The target is the polyhydroxyalkanoic acid system protein from Pseudomonadales.

Target sequence: MSSIRIEREHSLGLEAARGKAEAIAARLASDFGVSSQWAGDDLELSHSAANGRIQVEEDRVRIELKLGLMLAAMKAPIQAKIERSLEKALGQA

Starting binder sequence: SEFERLLRGFGPEVQIPLIYRRHRRAMRMLARATRALLRSAGGDEEEARRIRRAARAAVRIIIRYHRRLLREARAQ

Predicted structure:
Amino acid sequence: MSSIRIEREHSLGLEAARGKAEAIAARLASDFGVSSQWAGDDLELSHSAANGRIQVEEDRVRIELKLGLMLAAMKAPIQAKIERSLEKALGQA
Amino acid sequence: SEFERLLRGFGPEVQIPLIYRRHRRAMRMLARATRALLRSAGGDEEEARRIRRAARAAVRIIIRYHRRLLREARAQ
Repeated sequence: MSSIRIEREHSLGLEAARGKAEAIAARLASDFGVSSQWAGDDLELSHSAANGRIQVEEDRVRIELKLGLMLAAMKAPIQAKIERSLEKALGQA
Repeated sequence: SEFERLLRGFGPEVQIPLIYRRHRRAMRMLARATRALLRSAGGDEEEARRIRRAARAAVRIIIRYHRRLLREARAQ
């Protein structure tokens, strides 16, 4: 199973970063049909072809996404899109 | 896999329709992901070419798996 792991530091603080994680998840819901649910400071992501989470901390955000067989070949473009979205959300674009 | 375990509970007359149904779902999901990624590329032709190339590779993987499952079901 192919995995995407992305980590970026930030200085937004936990509350603001949680808001950015929600914005990312909303974009993924709009574009790919991903659903999301908070479990503590982890925003869990669910999809029939992929699962993962956005882990939010005071000074960094980590995104982990495990791709199923049908999306494994698409790993590179999916990772690039998520990296750009995270950088933009954290004001680092 | 979980799908392959499910199939083993049936004979070929039930397996074959299930295999085609799974194939159609896989192709629809790939098409949705490809369209979303192309929209996100915003007219960047280099990125669009990379996305289409990856999508073609994904299609080949899906077709190879589909054909394998069909061969196994028909050999019963």

All structures and binding outcomes described here are computed predictions, not laboratory measurements.

## Positions 26 and 58

The starting binder, the first reference, receives two swaps: alanine 26 to arginine and alanine 58 to leucine. Ala26, in its second helix, rests against target Met70, while Ala58, in its third, grazes Met70, Ala73 and Met74.

The pair is predicted to be damaging. Arg26 still meets Met70 and Leu58 packs against all three neighbors, but binder Leu30 and Ala55 lose Met74, and Ile61 loses target Leu69. Despite some gains elsewhere, the added bulk may unsettle the helices.

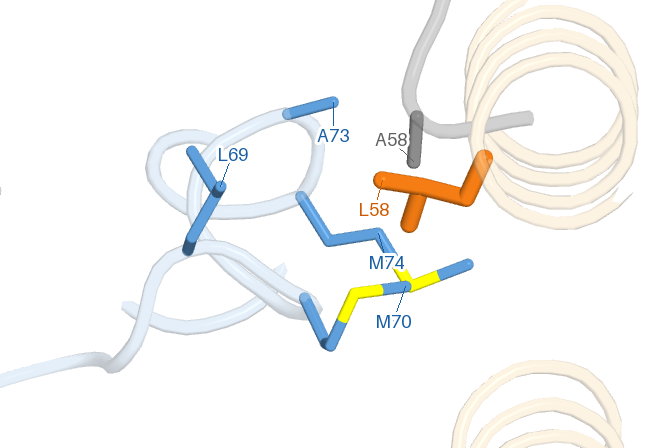
Alanine 58 to leucine near target Leu69, Met70, Ala73 and Met74, with the old side chain gray, the new one orange and the target's residues blue. In every panel, a dashed line is a polar contact in that particular model; only those that persist from model to model count as bonds in the text.

## Positions 29 and 54

This variant changes methionine 29 to arginine and alanine 54 to lysine. Met29 brushes target Ser48, Ala49 and Met70; Ala54 lies against Met74.

The swaps are predicted to be tolerated, and the reference stays. The binder docks differently, with Arg29 on target Ala72 and Ala73 and Lys54 on Ser48 and Met70, so the result says little about their fit in the original arrangement.

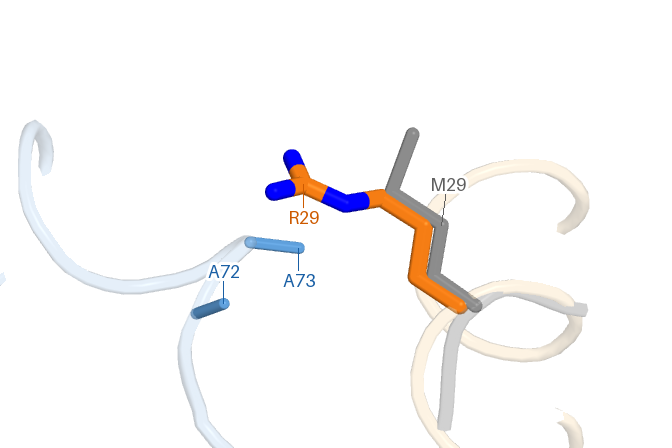
Methionine 29 to arginine near target Ala72 and Ala73, with the old binder superimposed on the new pose.

## Positions 29, 37 and 40

Methionine 29 to histidine accompanies leucine 37 to lysine and serine 40 to tryptophan. Met29 makes only glancing contact, Leu37 nestles against target Phe32, Pro77, Ile78 and Lys81, and Ser40 hydrogen-bonds to Lys81.

The combination is predicted to be severely damaging, and no reliable complex emerges. Lys37 would bring positive charge into a largely nonpolar site beside a target lysine, and Trp40 could crowd it, though no swap can be singled out.

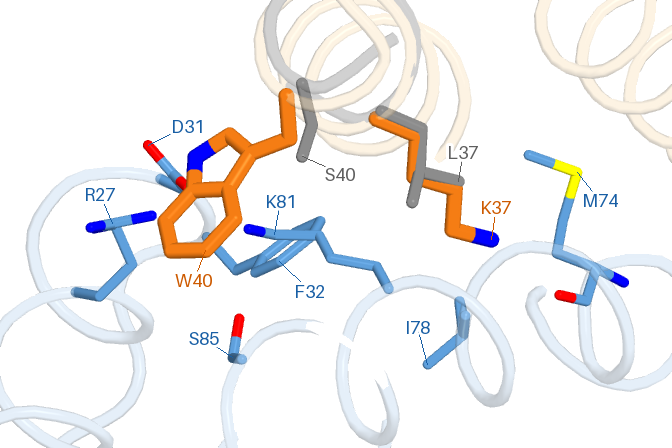
Leucine 37 to lysine and serine 40 to tryptophan, overlaid on the earlier pose near target Phe32, Ile78 and Lys81.

## Position 54

The lone swap is alanine 54 to histidine, where the binder touches target Met74.

Histidine is predicted to be tolerated and is not retained. It keeps Met74, reaches Pro77 and hydrogen-bonds to the backbone of Ala73. The position evidently has room, but additional contacts do not guarantee a gain.

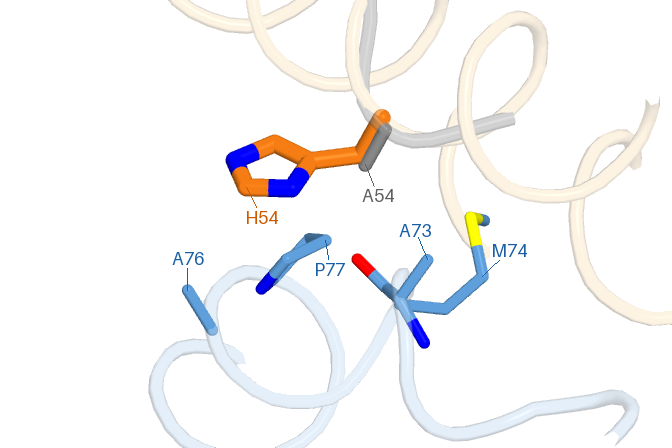
Alanine 54 to histidine beside target Ala73, Met74 and Pro77.

## Positions 30 and 58

Leucine 30 to phenylalanine is paired with alanine 58 to aspartate. Leu30 leans on target Met74, which Ala58 also skims.

This variant is predicted to be severely damaging, with no dependable binding arrangement. Burying aspartate's charge near methionines would be costly, and a rigid ring may not fit where leucine does; either could be responsible.

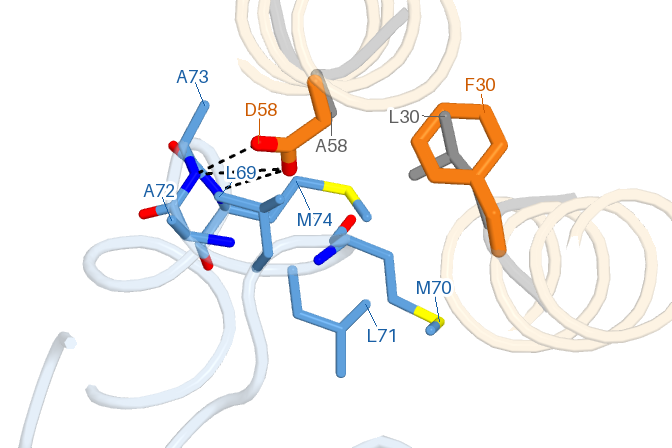
Alanine 58 to aspartate and leucine 30 to phenylalanine near target residues Leu69 through Met74.

## Positions 33 and 39

Next come alanine 33 to isoleucine and arginine 39 to valine. Ala33 sits against target Phe32, and Arg39 just reaches Asp31.

Together they are predicted to be advantageous, and this variant becomes the reference. Ile33 spans Phe32 and Leu71, while Val39 has no lasting target contact. Binder Ala58 also settles onto Met74, and Ser40 hydrogen-bonds to Arg84. Better filling of a hydrophobic space by isoleucine is plausible, although the swaps are not separated.

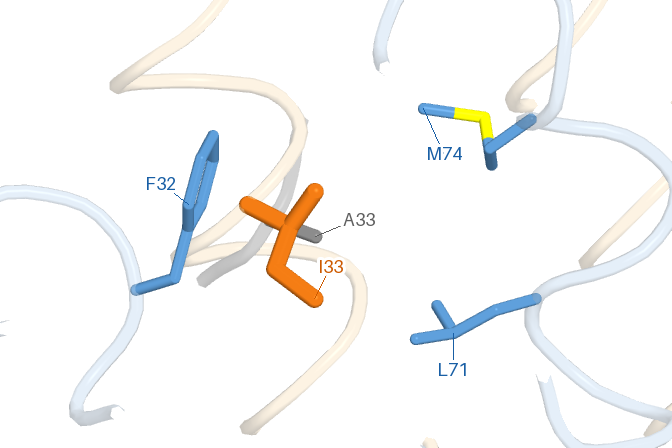
Alanine 33 to isoleucine among target Phe32, Leu71 and Met74.

## A swap at position 33

Isoleucine 33 to asparagine alters the residue lying between target Phe32 and Leu71.

On its own, this swap is predicted to be severely damaging. Asn33 keeps Phe32 but loses Leu71, and a new contact between binder Tyr65 and target Leu69 does not compensate. The amide probably sheds water without finding a hydrogen-bond partner.

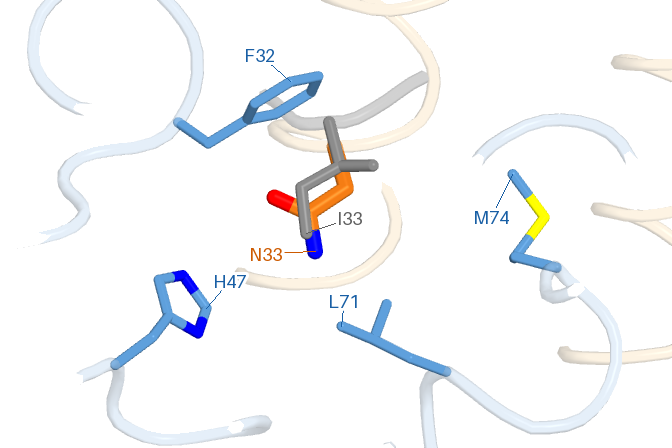
Isoleucine 33 to asparagine near target Phe32, His47, Leu71 and Met74.

## Positions 32, 58 and 62

The swaps are arginine 32 to glutamine, alanine 58 to leucine and isoleucine 62 to proline. Arg32 skims the target from Ala29 to Gly33, Ala58 contacts Met74, and Ile62 contacts Met70.

The set is predicted to be severely damaging and yields no credible complex. Proline is a natural suspect because it cannot donate the backbone hydrogen bond a helix needs, but the other swaps may contribute.

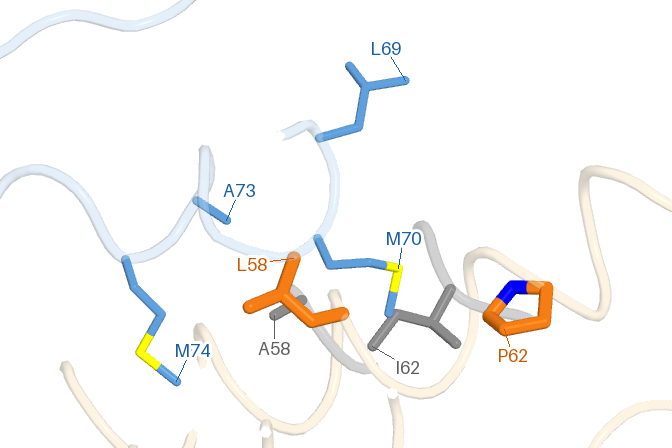
Alanine 58 to leucine and isoleucine 62 to proline near target Leu69, Met70, Ala73 and Met74.

## Positions 32 and 58

Arginine 32 to phenylalanine joins alanine 58 to isoleucine. Arg32 lightly touches the target around Asp31, and Ala58 rests on Met74.

These swaps are predicted to be damaging. The new ring packs against target Asp31 and Phe32, and Ile58 against Met70, Ala73 and Met74. Yet binder Leu30, Ala55 and Ile61 lose their contacts, as in the first Leu58 variant. The repetition suggests that a branched hydrocarbon at 58 displaces its neighbors.

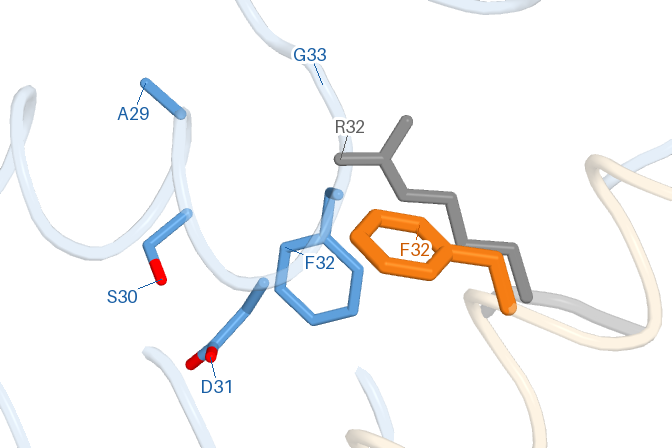
Arginine 32 to phenylalanine beside target residues Ala29 through Gly33.

## Positions 29, 36 and 54

This variant combines methionine 29 to serine, alanine 36 to tyrosine and alanine 54 to valine. In the reference, Met29 contacts target His47, Ala49 and Leu71, Ala36 contacts Asp31 and Phe32, and Ala54 contacts Met74.

The result is predicted to be severely damaging, with no trustworthy pose. Serine may leave a gap, tyrosine may clash, and valine is less comfortable in a helix than alanine. Their shares are unknown.

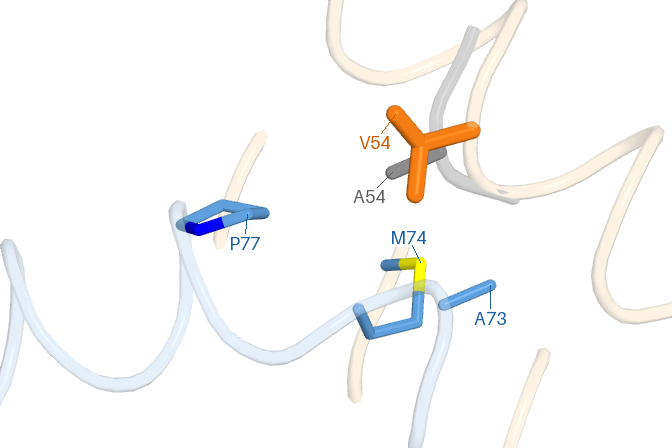
Alanine 54 to valine near target Ala73, Met74 and Pro77.

## Positions 26, 33 and 51

Alanine 26 to glycine comes with isoleucine 33 to leucine and isoleucine 51 to leucine. Ala26 touches target Met70, Ile33 touches Phe32 and Leu71, and Ile51 grazes Met74 and Pro77.

The trio is predicted to be damaging. Gly26 scarcely reaches Met70, Leu33 trades Leu71 for Met74 and Ile78, and Leu51 packs against Pro77. Binder Leu30 shifts from Met74 to Met70. Altered packing or glycine's loosening of the helix could explain the loss.

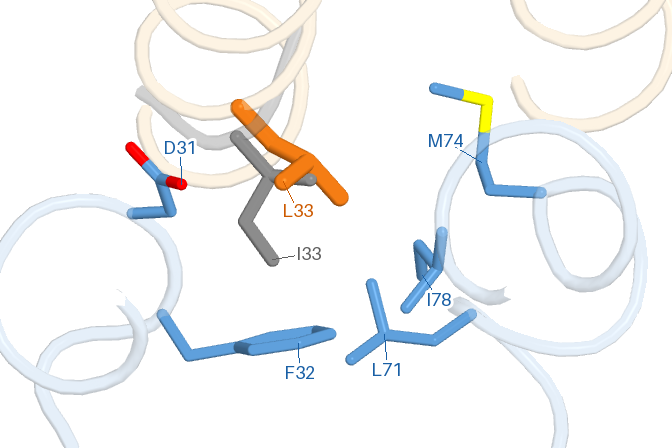
Isoleucine 33 to leucine among target Phe32, Leu71, Met74 and Ile78.

## Positions 47, 58 and 62

The third helix receives glutamate 47 to glutamine, alanine 58 to valine and isoleucine 62 to valine. Glu47 forms a salt bridge with target Arg84, Ala58 meets Met74, and Ile62 meets Met70.

This combination is predicted to be damaging. Gln47 loses steady contact, removing the salt bridge. Both valines touch Met70, and Val58 keeps Met74, but binder Ala55 and Ile61 again come away from the target. Lost charge pairing and branching at 58 may both matter.

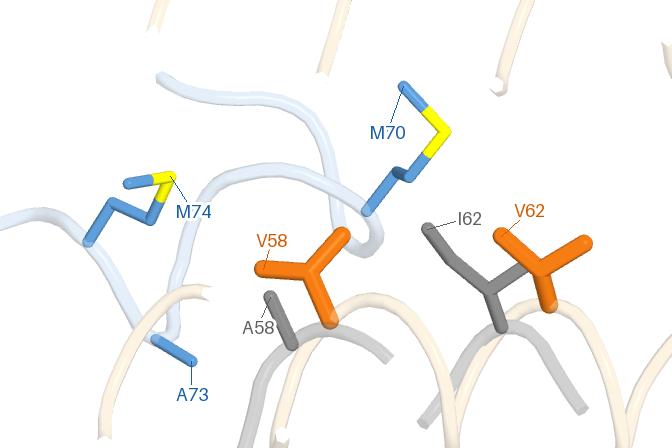
Alanine 58 to valine and isoleucine 62 to valine near target Met70, Ala73 and Met74.

## Position 33 again

The single swap isoleucine 33 to arginine revisits the contact with target Phe32 and Leu71.

Arginine is predicted to be severely damaging, leaving no convincing complex. Taken with the asparagine variant, this suggests that the site accommodates polar groups poorly, whether charged or neutral.

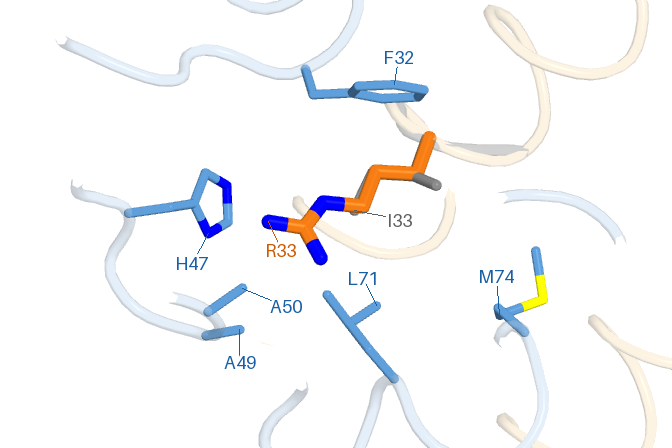
Isoleucine 33 to arginine, overlaid on the earlier pose near target Phe32, His47, Leu71 and Met74.

## Positions 26, 40 and 65

The swaps are alanine 26 to asparagine, serine 40 to aspartate and tyrosine 65 to phenylalanine. Ala26 touches target Met70, Ser40 touches Lys81 and hydrogen-bonds to Arg84, and Tyr65 has no consistent partner.

The variant is predicted to be advantageous, and all three swaps pass into the new reference. Asp40 forms salt bridges with target Arg27, Lys81 and Arg84, and Phe65 packs against Met70, which Asn26 only brushes. Charge complementarity and the new nonpolar contact are both plausible contributors.

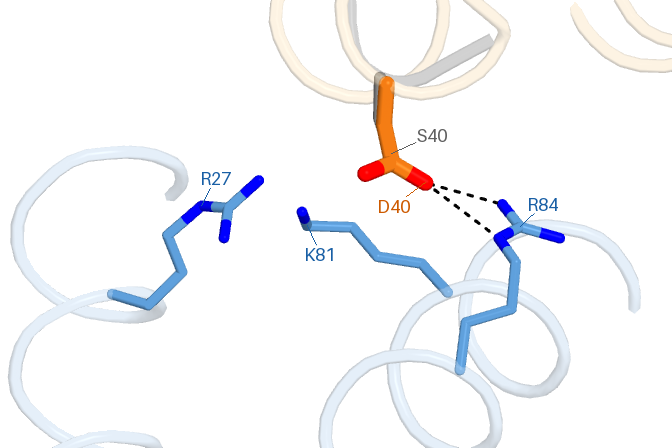
Serine 40 to aspartate facing target Arg27, Lys81 and Arg84.

## Positions 26, 34 and 65

Two reversals, asparagine 26 to alanine and phenylalanine 65 to tyrosine, accompany threonine 34 to valine. Asn26 grazes target Met70, Phe65 packs against it, and Thr34 grazes Met74.

Collectively these are predicted to be damaging. Contacts at 26 and 34 remain faint, but Tyr65 lets go of Met70, binder Leu37 loses target Phe32, and Ala55 loses Met74. This fits a useful role for Phe65 without isolating it.

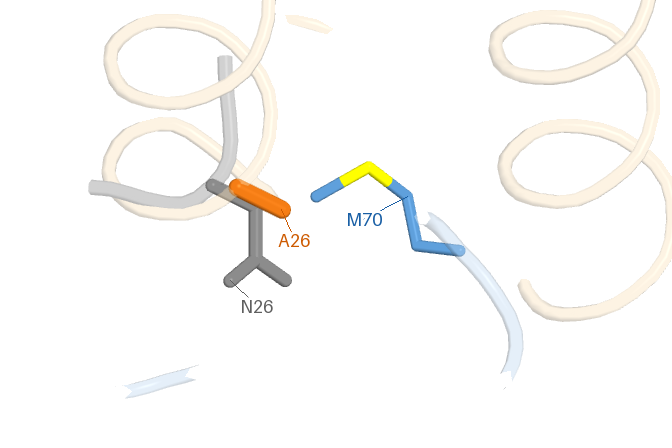
Asparagine 26 to alanine beside target Met70.

## Position 58

Alanine 58 to glutamine is made alone, at a residue resting on target Met74.

The swap is predicted to be advantageous, and Gln58 enters the reference. It hydrogen-bonds to the backbone of target Leu69, Met70, Ala72 and Ala73 while packing against Met70, Leu71, Ala73 and Met74. Binder Met29 also gains Met70. A slender, flexible chain with a neutral amide appears to suit this loop: hydrocarbons cannot make these bonds, and aspartate is shorter and charged.

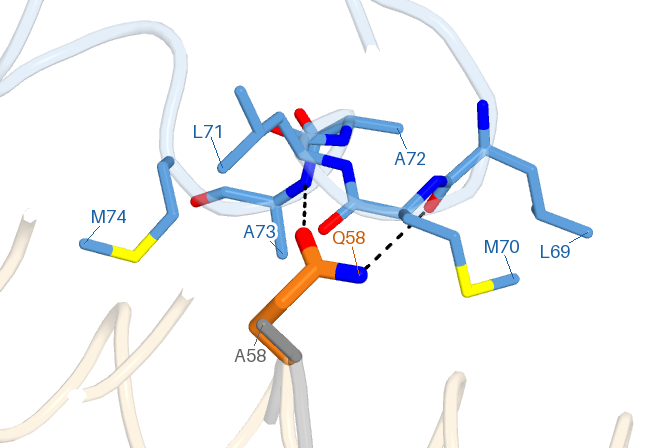
Alanine 58 to glutamine beside the target loop from Leu69 to Met74.

## Position 55

Alanine 55 to leucine changes another binder residue that contacts target Met74.

Leucine is predicted to be tolerated, so the reference is unchanged. Despite its size, Leu55 only skims Met74, suggesting that its extra carbons add little useful packing.

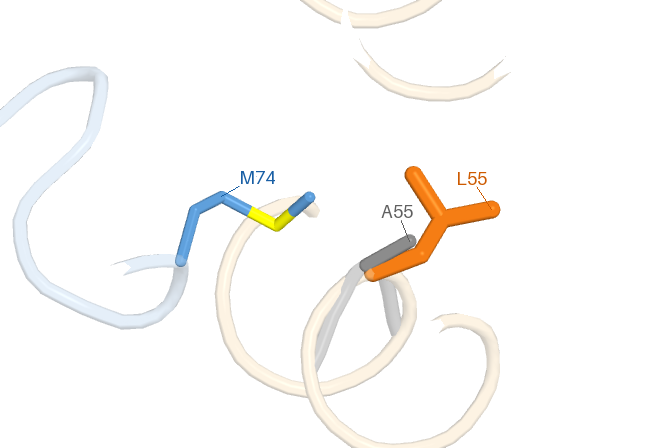
Alanine 55 to leucine next to target Met74.

## Position 32

The swap is arginine 32 to tryptophan. In the current reference, Arg32 hydrogen-bonds to the backbone of target Ser30.

This exchange is predicted to be tolerated and is not carried forward. Trp32 lies against target Asp31, Phe32 and Gly33, and that packing may roughly offset the lost hydrogen bond.

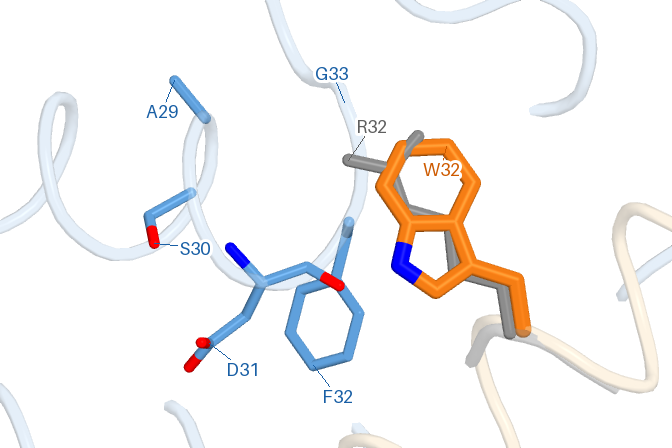
Arginine 32 to tryptophan along target residues Ala29 through Gly33.

## What the target favors

The best design is the Gln58 variant, which also carries Asn26, Ile33, Val39, Asp40 and Phe65. It is predicted to be strongly advantageous relative to the start, with a confidently modelled interface.

Final binder sequence: SEFERLLRGFGPEVQIPLIYRRHRRNMRMLARITRALLVDAGGDEEEARRIRRAARAQVRIIIRFHRRLLREARAQ

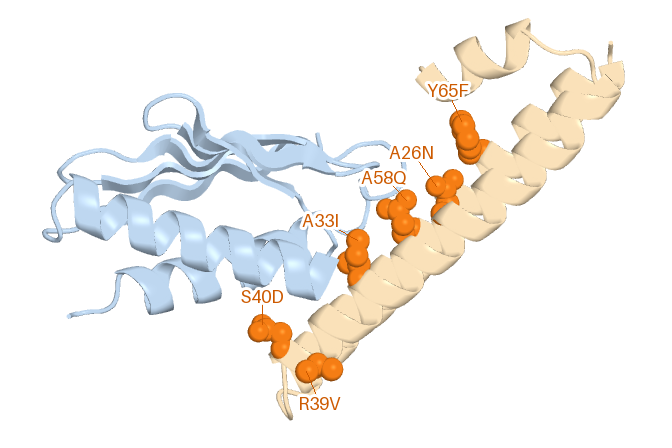
The final complex, with the target pale blue, the binder pale orange and side chains that differ from the start as orange spheres.

The predictions favor a hydrophobic core with carefully placed polar groups. Binder Ile33 spans target Phe32 and Leu71, flanked by Met29, Ala36 and Leu37. Binder Leu30, Ala54 and Ala55 cover target Met74, while Ile61, Ile62 and Phe65 cover Leu69 and Met70. The clearest single-swap evidence supports a nonpolar residue at 33 and glutamine at 58, where it can bond to the target's loop backbone. Aspartate at 40, facing target Lys81 and Arg84, and phenylalanine at 65 are favored as part of a combination. Positions 32, 54 and 55 accept larger residues without predicted benefit.

The predictions argue most directly against polar or charged residues at 33. Less certainly, because these swaps come in groups, they disfavor branched hydrocarbons or aspartate at 58, positive charge at 37, bulky rings at 30, 36 or 40, loss of the acid at 47, and proline or glycine within the contacting helices.